# Fitting a nanobody to the strands and loops of a DUF3617 protein

A surface that sets hydrophobic strands beside acidic loops asks two things of a binder. Nonpolar side chains must be covered closely enough to exclude water, while nearby charges and backbone groups must keep their water or find new partners. The target here was such a surface, on a DUF3617 family protein from Methyloceanibacter, and the binder was a nanobody of 118 residues. Every structure and binding effect described here was computed, and none was measured.

Target sequence, possibly one domain of the protein: MRHLLFGAALCTALLSAAPLHAAIDAVPSRKPGYWEITTVAPVSGMTKIKVCIGEDDDIVRPEGGDCTEPKLTPLNEGVIVDVVCTTKEGKQTISTTFTGDFDTRYHAILKTTFDPPLGAISHMGVNIDGKYLGPDCP

Starting nanobody: QVKLEESGGGLVQAGGSLRLSCAASGRTSSINSMGWFRQTPGKERELVAAIKWRSGSTHYADSVKGRFTISRDNAKSTVYLQMNSLKPEDTAVYYCAAAFWDLIFLYWGPGTQVTVSS

Residues are numbered sequentially along each chain, with no antibody scheme applied. Each candidate was made from the best design so far, called the baseline, and compared with it.

## The borders of the three CDR loops

The first candidate carried L106M in CDR3, where the leucine had rested against target M124. The edit was predicted to leave binding about the same, and it was not kept. Methionine retained that contact and reached target V126, while binder framework residues R45 and L47 formed backbone hydrogen bonds with target K50. Binder W101, however, lost touch with target Q92. One flexible hydrophobic side chain seemed to serve about as well as the other.

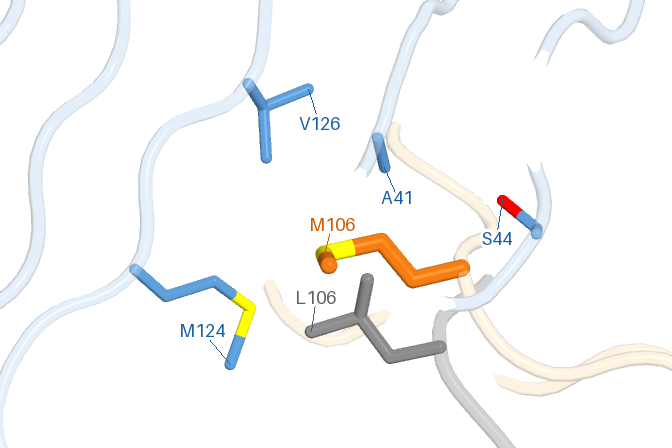
L106M near target M124 and V126, with the old side chain in gray, the new one in orange and target residues in blue. Dashes in these pictures mark polar contacts in a single prediction; the text goes by what most predictions agree on, which may be fewer bonds.

In CDR1, G26Y replaced a glycine that had only grazed target E89. Predicted binding hardly moved, so the baseline stood. The tyrosine merely brushed target L118, suggesting that its ring found little surface to cover.

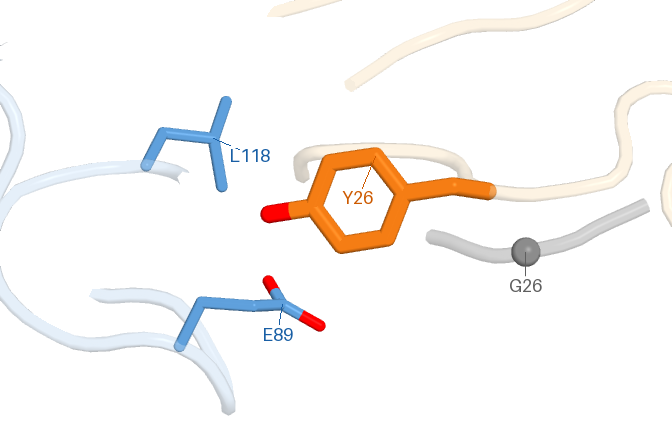
G26Y beside target E89 and L118.

The next candidate combined R54M and S55T in CDR2. The arginine had lain against target E63 and G64, and the serine had hydrogen-bonded to E63. No appreciable change in binding was predicted, and neither edit was retained. Both new side chains made only glancing contact with this loop, while the framework again bonded to the backbone of target K50. Either the original contacts were worth little or the framework made up for them.

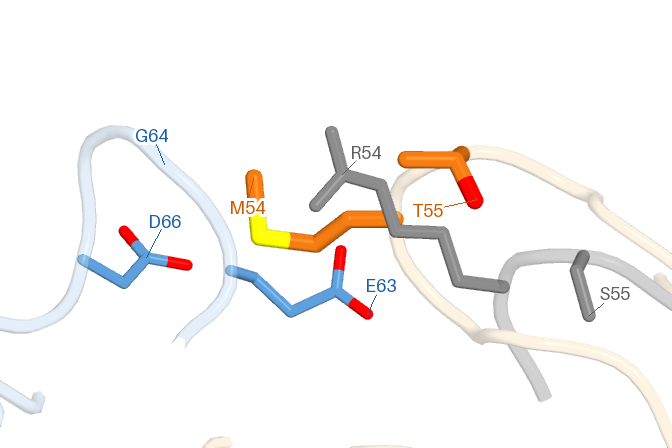
R54M and S55T near target E63, G64 and D66.

T28S in CDR1 was paired with F100K in CDR3. The threonine had scarcely met target E89, whereas the phenylalanine had nestled against target F114, L118 and M124. Together the edits were predicted to weaken binding and were dropped. The complex could not be modelled reliably, so the new contacts were unknown. Placing a charged lysine among hydrophobic residues was the likelier cause, although it was not tested alone.

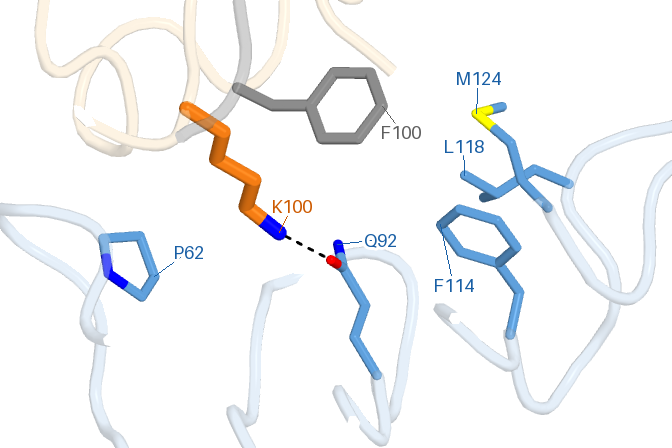
F100K, with target F114, L118 and M124 among the surrounding residues.

Another candidate joined S55D with D102T. The serine was the hydrogen-bond partner of target E63, and the CDR3 aspartate formed a salt bridge with target R30 while lying close to the like charge of target D57. Binding was predicted to stay much as it was, leaving the baseline in place. The new D55 faced the negative charge of E63, while T102 gave up the salt bridge and hydrogen-bonded to the backbone of target D58 and R61. Gains and losses may have cancelled, but the salt bridge was evidently replaceable in this model.

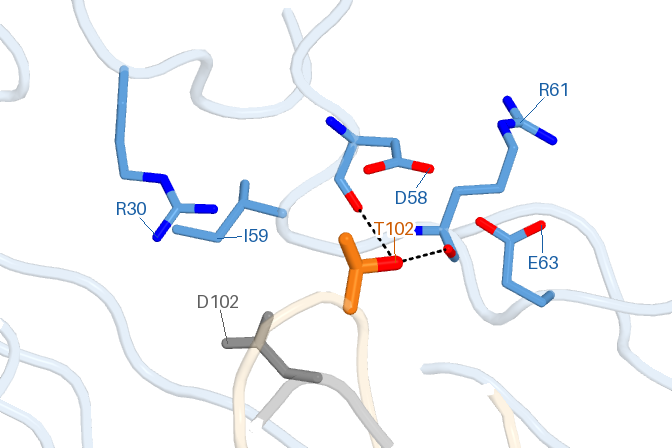
D102T among target R30, D58, I59 and R61.

R54E reversed the charge of the CDR2 residue lying against target E63 and G64. This too was predicted to make little difference to binding and was set aside. Glutamate touched the same residues that arginine had. Together with the earlier methionine, it suggested that charge mattered little at this position, despite the acidic neighbor.

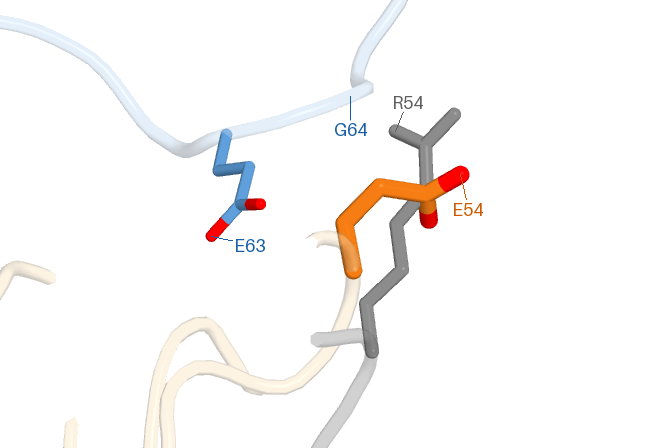
R54E beside target E63 and G64.

F105L and Y107D then changed two aromatic residues of CDR3. The phenylalanine had no consistent contact with the target, and the tyrosine leaned on target L118. The pair was predicted to weaken binding greatly and was discarded. No dependable bound structure emerged. Aspartate would be a poor partner for a leucine, and F105 may have supported the shape of its own loop, but the two effects could not be separated.

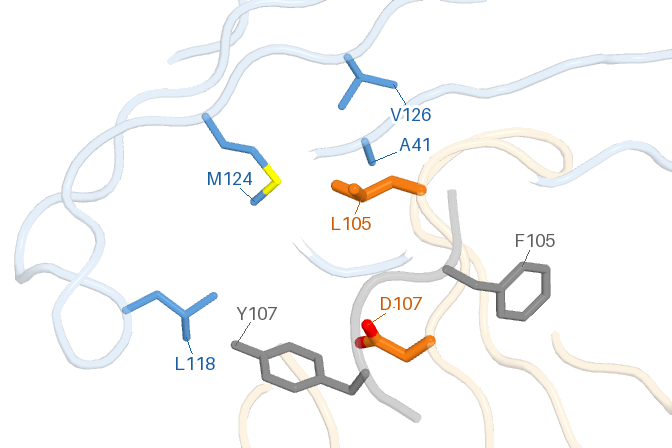
F105L and Y107D near target A41, L118, M124 and V126.

L106F put an aromatic ring in place of the leucine touching target M124. Predicted binding was essentially unchanged, and leucine stayed. The ring kept the M124 contact and added target I121. Since leucine, methionine and phenylalanine all fared alike, the position appeared to tolerate hydrophobic side chains of varied shape.

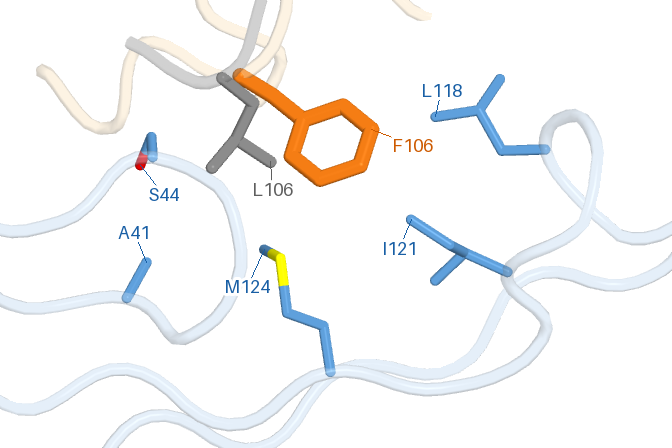
L106F near target L118, I121 and M124.

## The F114 patch, the acidic loop and the strand face

The following candidate carried S30L in CDR1 and S55R in CDR2. S30 had only skimmed target L118, and S55 hydrogen-bonded to target E63. These edits were predicted to strengthen binding greatly, and the candidate became the baseline. L30 settled against target T87, Q92 and F114, while neighboring binder S29 gained a hydrogen bond to T87. R55 lay along E63, forming a salt bridge and a backbone hydrogen bond with it. Leucine probably covered surface that serine was too small to reach, and arginine complemented the acidic loop. Their separate contributions remained unknown.

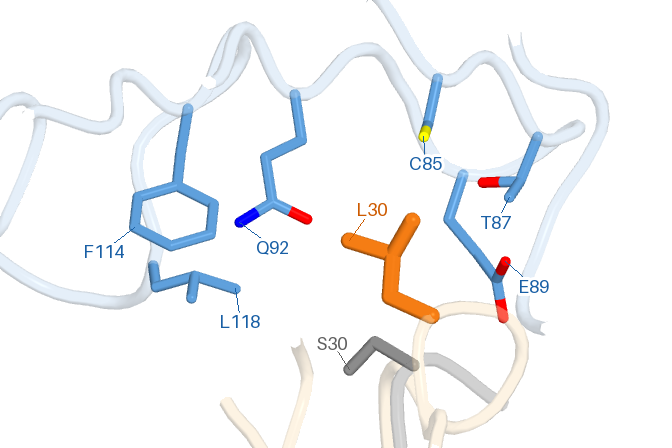
S30L near target T87, Q92 and F114.

F100I and D102F were introduced together in CDR3. F100 had been in contact with target F114 and L118, and D102 still paired with target R30. A large weakening of binding was predicted, so both were rejected. I100 lost the hydrophobic contacts and only just reached target Q92. F102 met target V60 and F98, but binder W101 lost its own contact with V60. Because threonine had been tolerated at 102, the missing salt bridge was an unconvincing explanation by itself. Losing the ring at 100, or crowding the loop with a new one at 102, seemed more plausible.

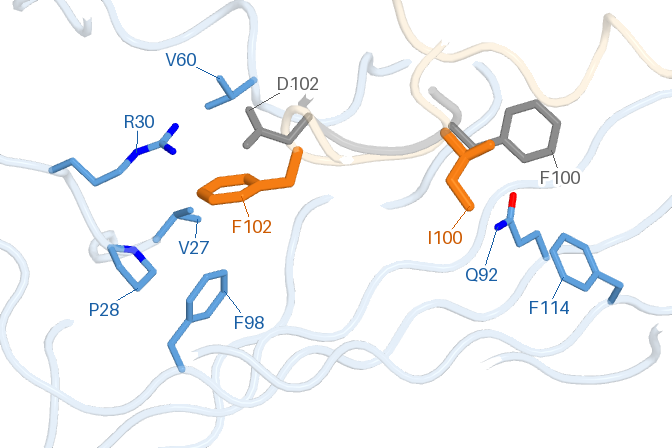
F100I and D102F near target R30, V60, Q92, F98 and F114.

Next came S57I in CDR2 with W101F in CDR3. The serine had no lasting target contact, while the tryptophan sat among target V60, P62, V83, I94 and L110. The combination was predicted to strengthen binding, and both edits entered the baseline. I57 came to rest against target D56, and F101 kept the tryptophan's partners except V83. Elsewhere, binder R27 reached target P116 and binder R54 bonded to the backbone of target G65. The smaller ring may have seated more easily in this hydrophobic pocket, though the added isoleucine contact could equally have accounted for the gain.

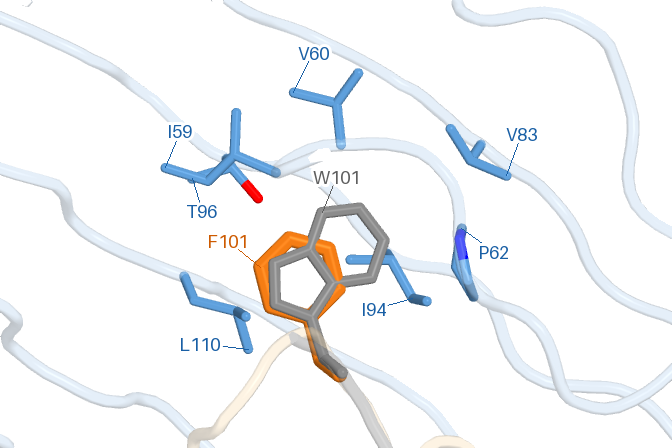
W101F among target V60, P62, V83, I94 and L110.

L103M and F105W altered the middle of CDR3. The leucine had touched target V51, and the phenylalanine now lightly brushed target S44 and T47. Binding was predicted to weaken sharply, and the baseline was retained. The nanobody shifted on the target: M103 left V51 for I59, W105 made only slight contact with T47 and I49, and CDR1 lost contacts with P116 and T87. The longer or bulkier side chains probably could not be accommodated without disturbing the rest of the interface.

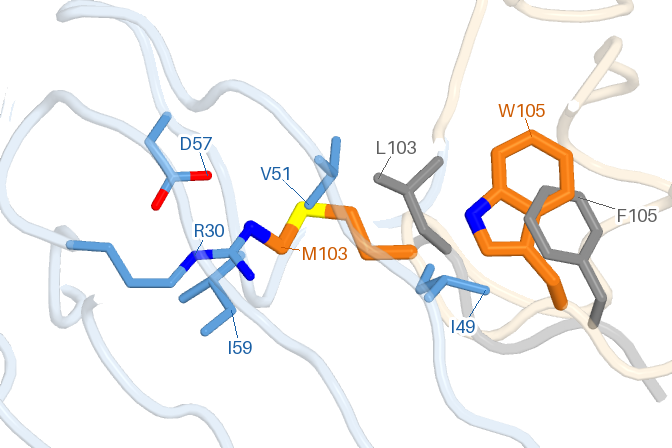
L103M and F105W near target I49, V51 and I59.

R55D was then combined with F101W. The arginine had formed a salt bridge with target E63 and a hydrogen bond to the backbone of target D56, and the phenylalanine had touched target V60, P62, I94 and L110. This candidate was predicted to weaken binding and went no further. D55 placed a negative charge beside E63. W101 bonded to the backbone of target I59 and regained V83, but lost P62. Aspartate had been tolerated earlier in place of serine, so any cost at 55 probably came more from losing arginine's interactions than from repulsion. The tryptophan may also have contributed.

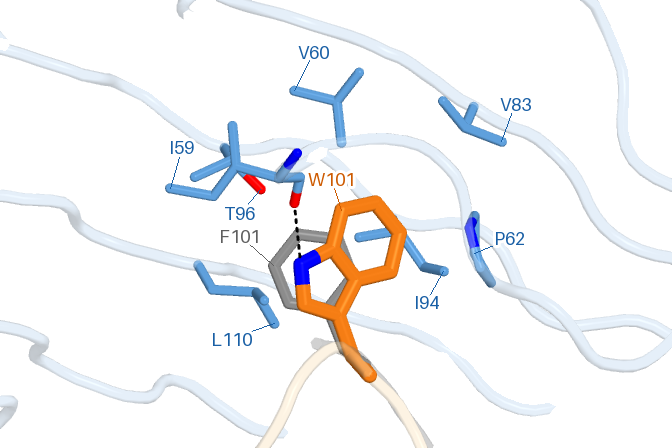
F101W among target I59, V60, P62, V83, I94 and L110.

## Where CDR1 and CDR2 meet the strands

L30F enlarged the CDR1 residue that lay against target T87, Q92 and F114. On its own, this edit was predicted to strengthen binding, and it was carried forward. The ring kept those partners and extended to target C85, G90 and K91, while binder T28 gained a backbone hydrogen bond with target E89. A broad, flat side chain apparently covered this patch better than a branched one, enough to outweigh contacts lost at target P62 and G65.

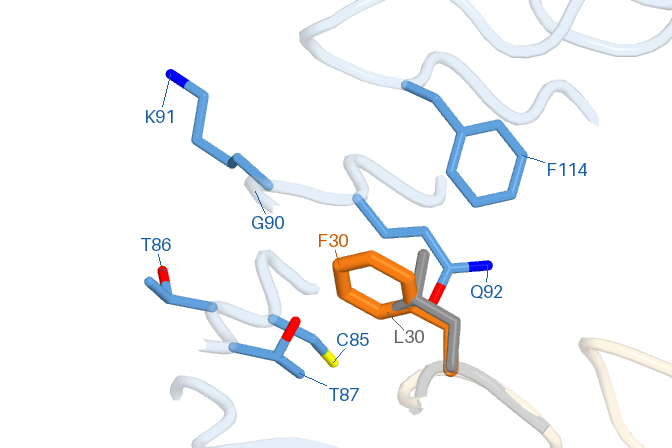
L30F among target C85, T87, G90, K91, Q92 and F114.

H59V in CDR2 was tested with F101W. The histidine had touched target V51 and hydrogen-bonded to the backbone of target C52, and F101 now lay against target V60, I94, T96 and L110. The result was a strong predicted weakening of binding, and neither edit was adopted. Valine kept the V51 contact but could not supply the hydrogen bond. W101 again bonded to the backbone of target I59, while binder F100 lost target F114 and binder R55 lost its bond to target D56. Both returns to tryptophan had thus fared poorly, which hinted at a preference for phenylalanine, although each came with another potentially costly edit.

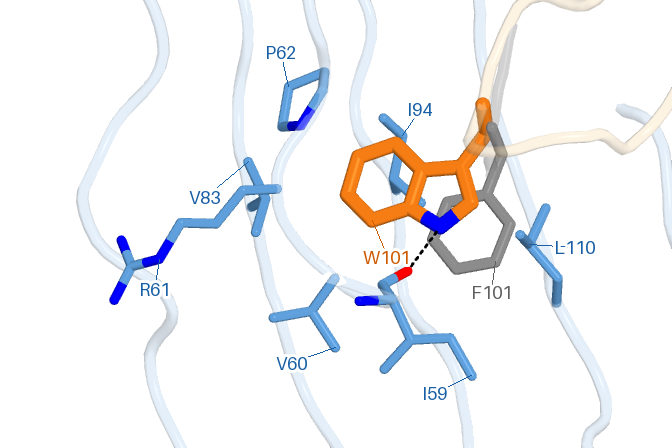
F101W near target I59, V60, P62, I94 and L110.

K52A shortened a CDR2 lysine that lay against target E63. The edit was predicted to weaken binding, so lysine was kept. Alanine still touched E63, and the contacts alone did not explain the loss. The lysine's positive charge may have helped near the acidic loop even without a salt bridge.

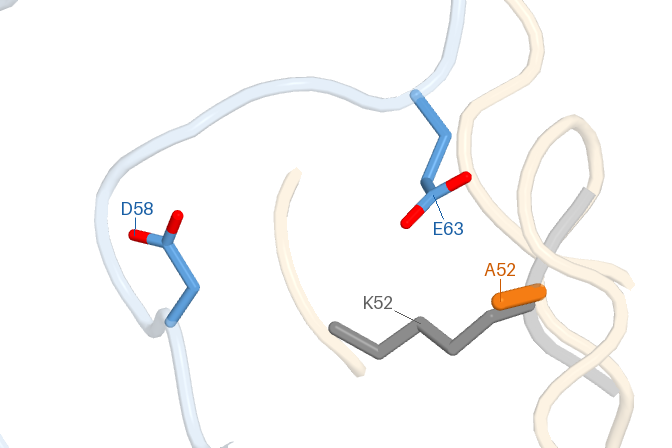
K52A near target D58 and E63.

## What the target asked of a binder

The best design overall was the baseline established by L30F. It differed from the start by S30F, S55R, S57I and W101F, and was predicted to bind far more strongly, through a confidently modelled interface.

Final nanobody: QVKLEESGGGLVQAGGSLRLSCAASGRTSFINSMGWFRQTPGKERELVAAIKWRRGITHYADSVKGRFTISRDNAKSTVYLQMNSLKPEDTAVYYCAAAFFDLIFLYWGPGTQVTVSS

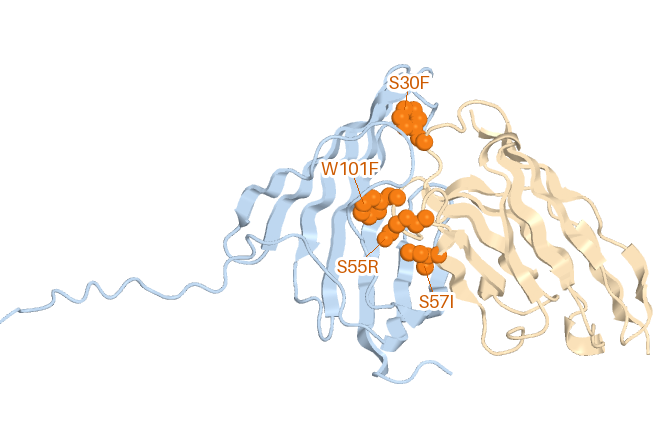
The whole final complex, with the target in pale blue, the binder in pale orange and side chains that differ from the start as orange spheres.

The predictions favored aromatic rings at three binder positions. Phenylalanine at 30, the best supported because it was tested alone, covered the patch around target T87, Q92 and F114. F100 covered target F114 and L118, and F101 occupied the pocket of target V60, I94, T96 and L110. Toward the acidic loop at target E63, the predictions favored positive side chains, lysine at 52 and probably arginine at 55, with isoleucine at 57 lying against target D56. H59 offered both packing and a hydrogen bond to the strand at target V51 and C52, and L103 also rested on V51.

Binder positions 26, 54 and 106 tolerated the replacements tried, and 102 accepted a small polar residue. The predictions argued against shortening K52 and, on the evidence of paired edits, against removing the rings at 100 and 107, putting charges on the hydrophobic surface around target L118, losing the hydrogen bond from H59, or adding bulk to the middle of CDR3.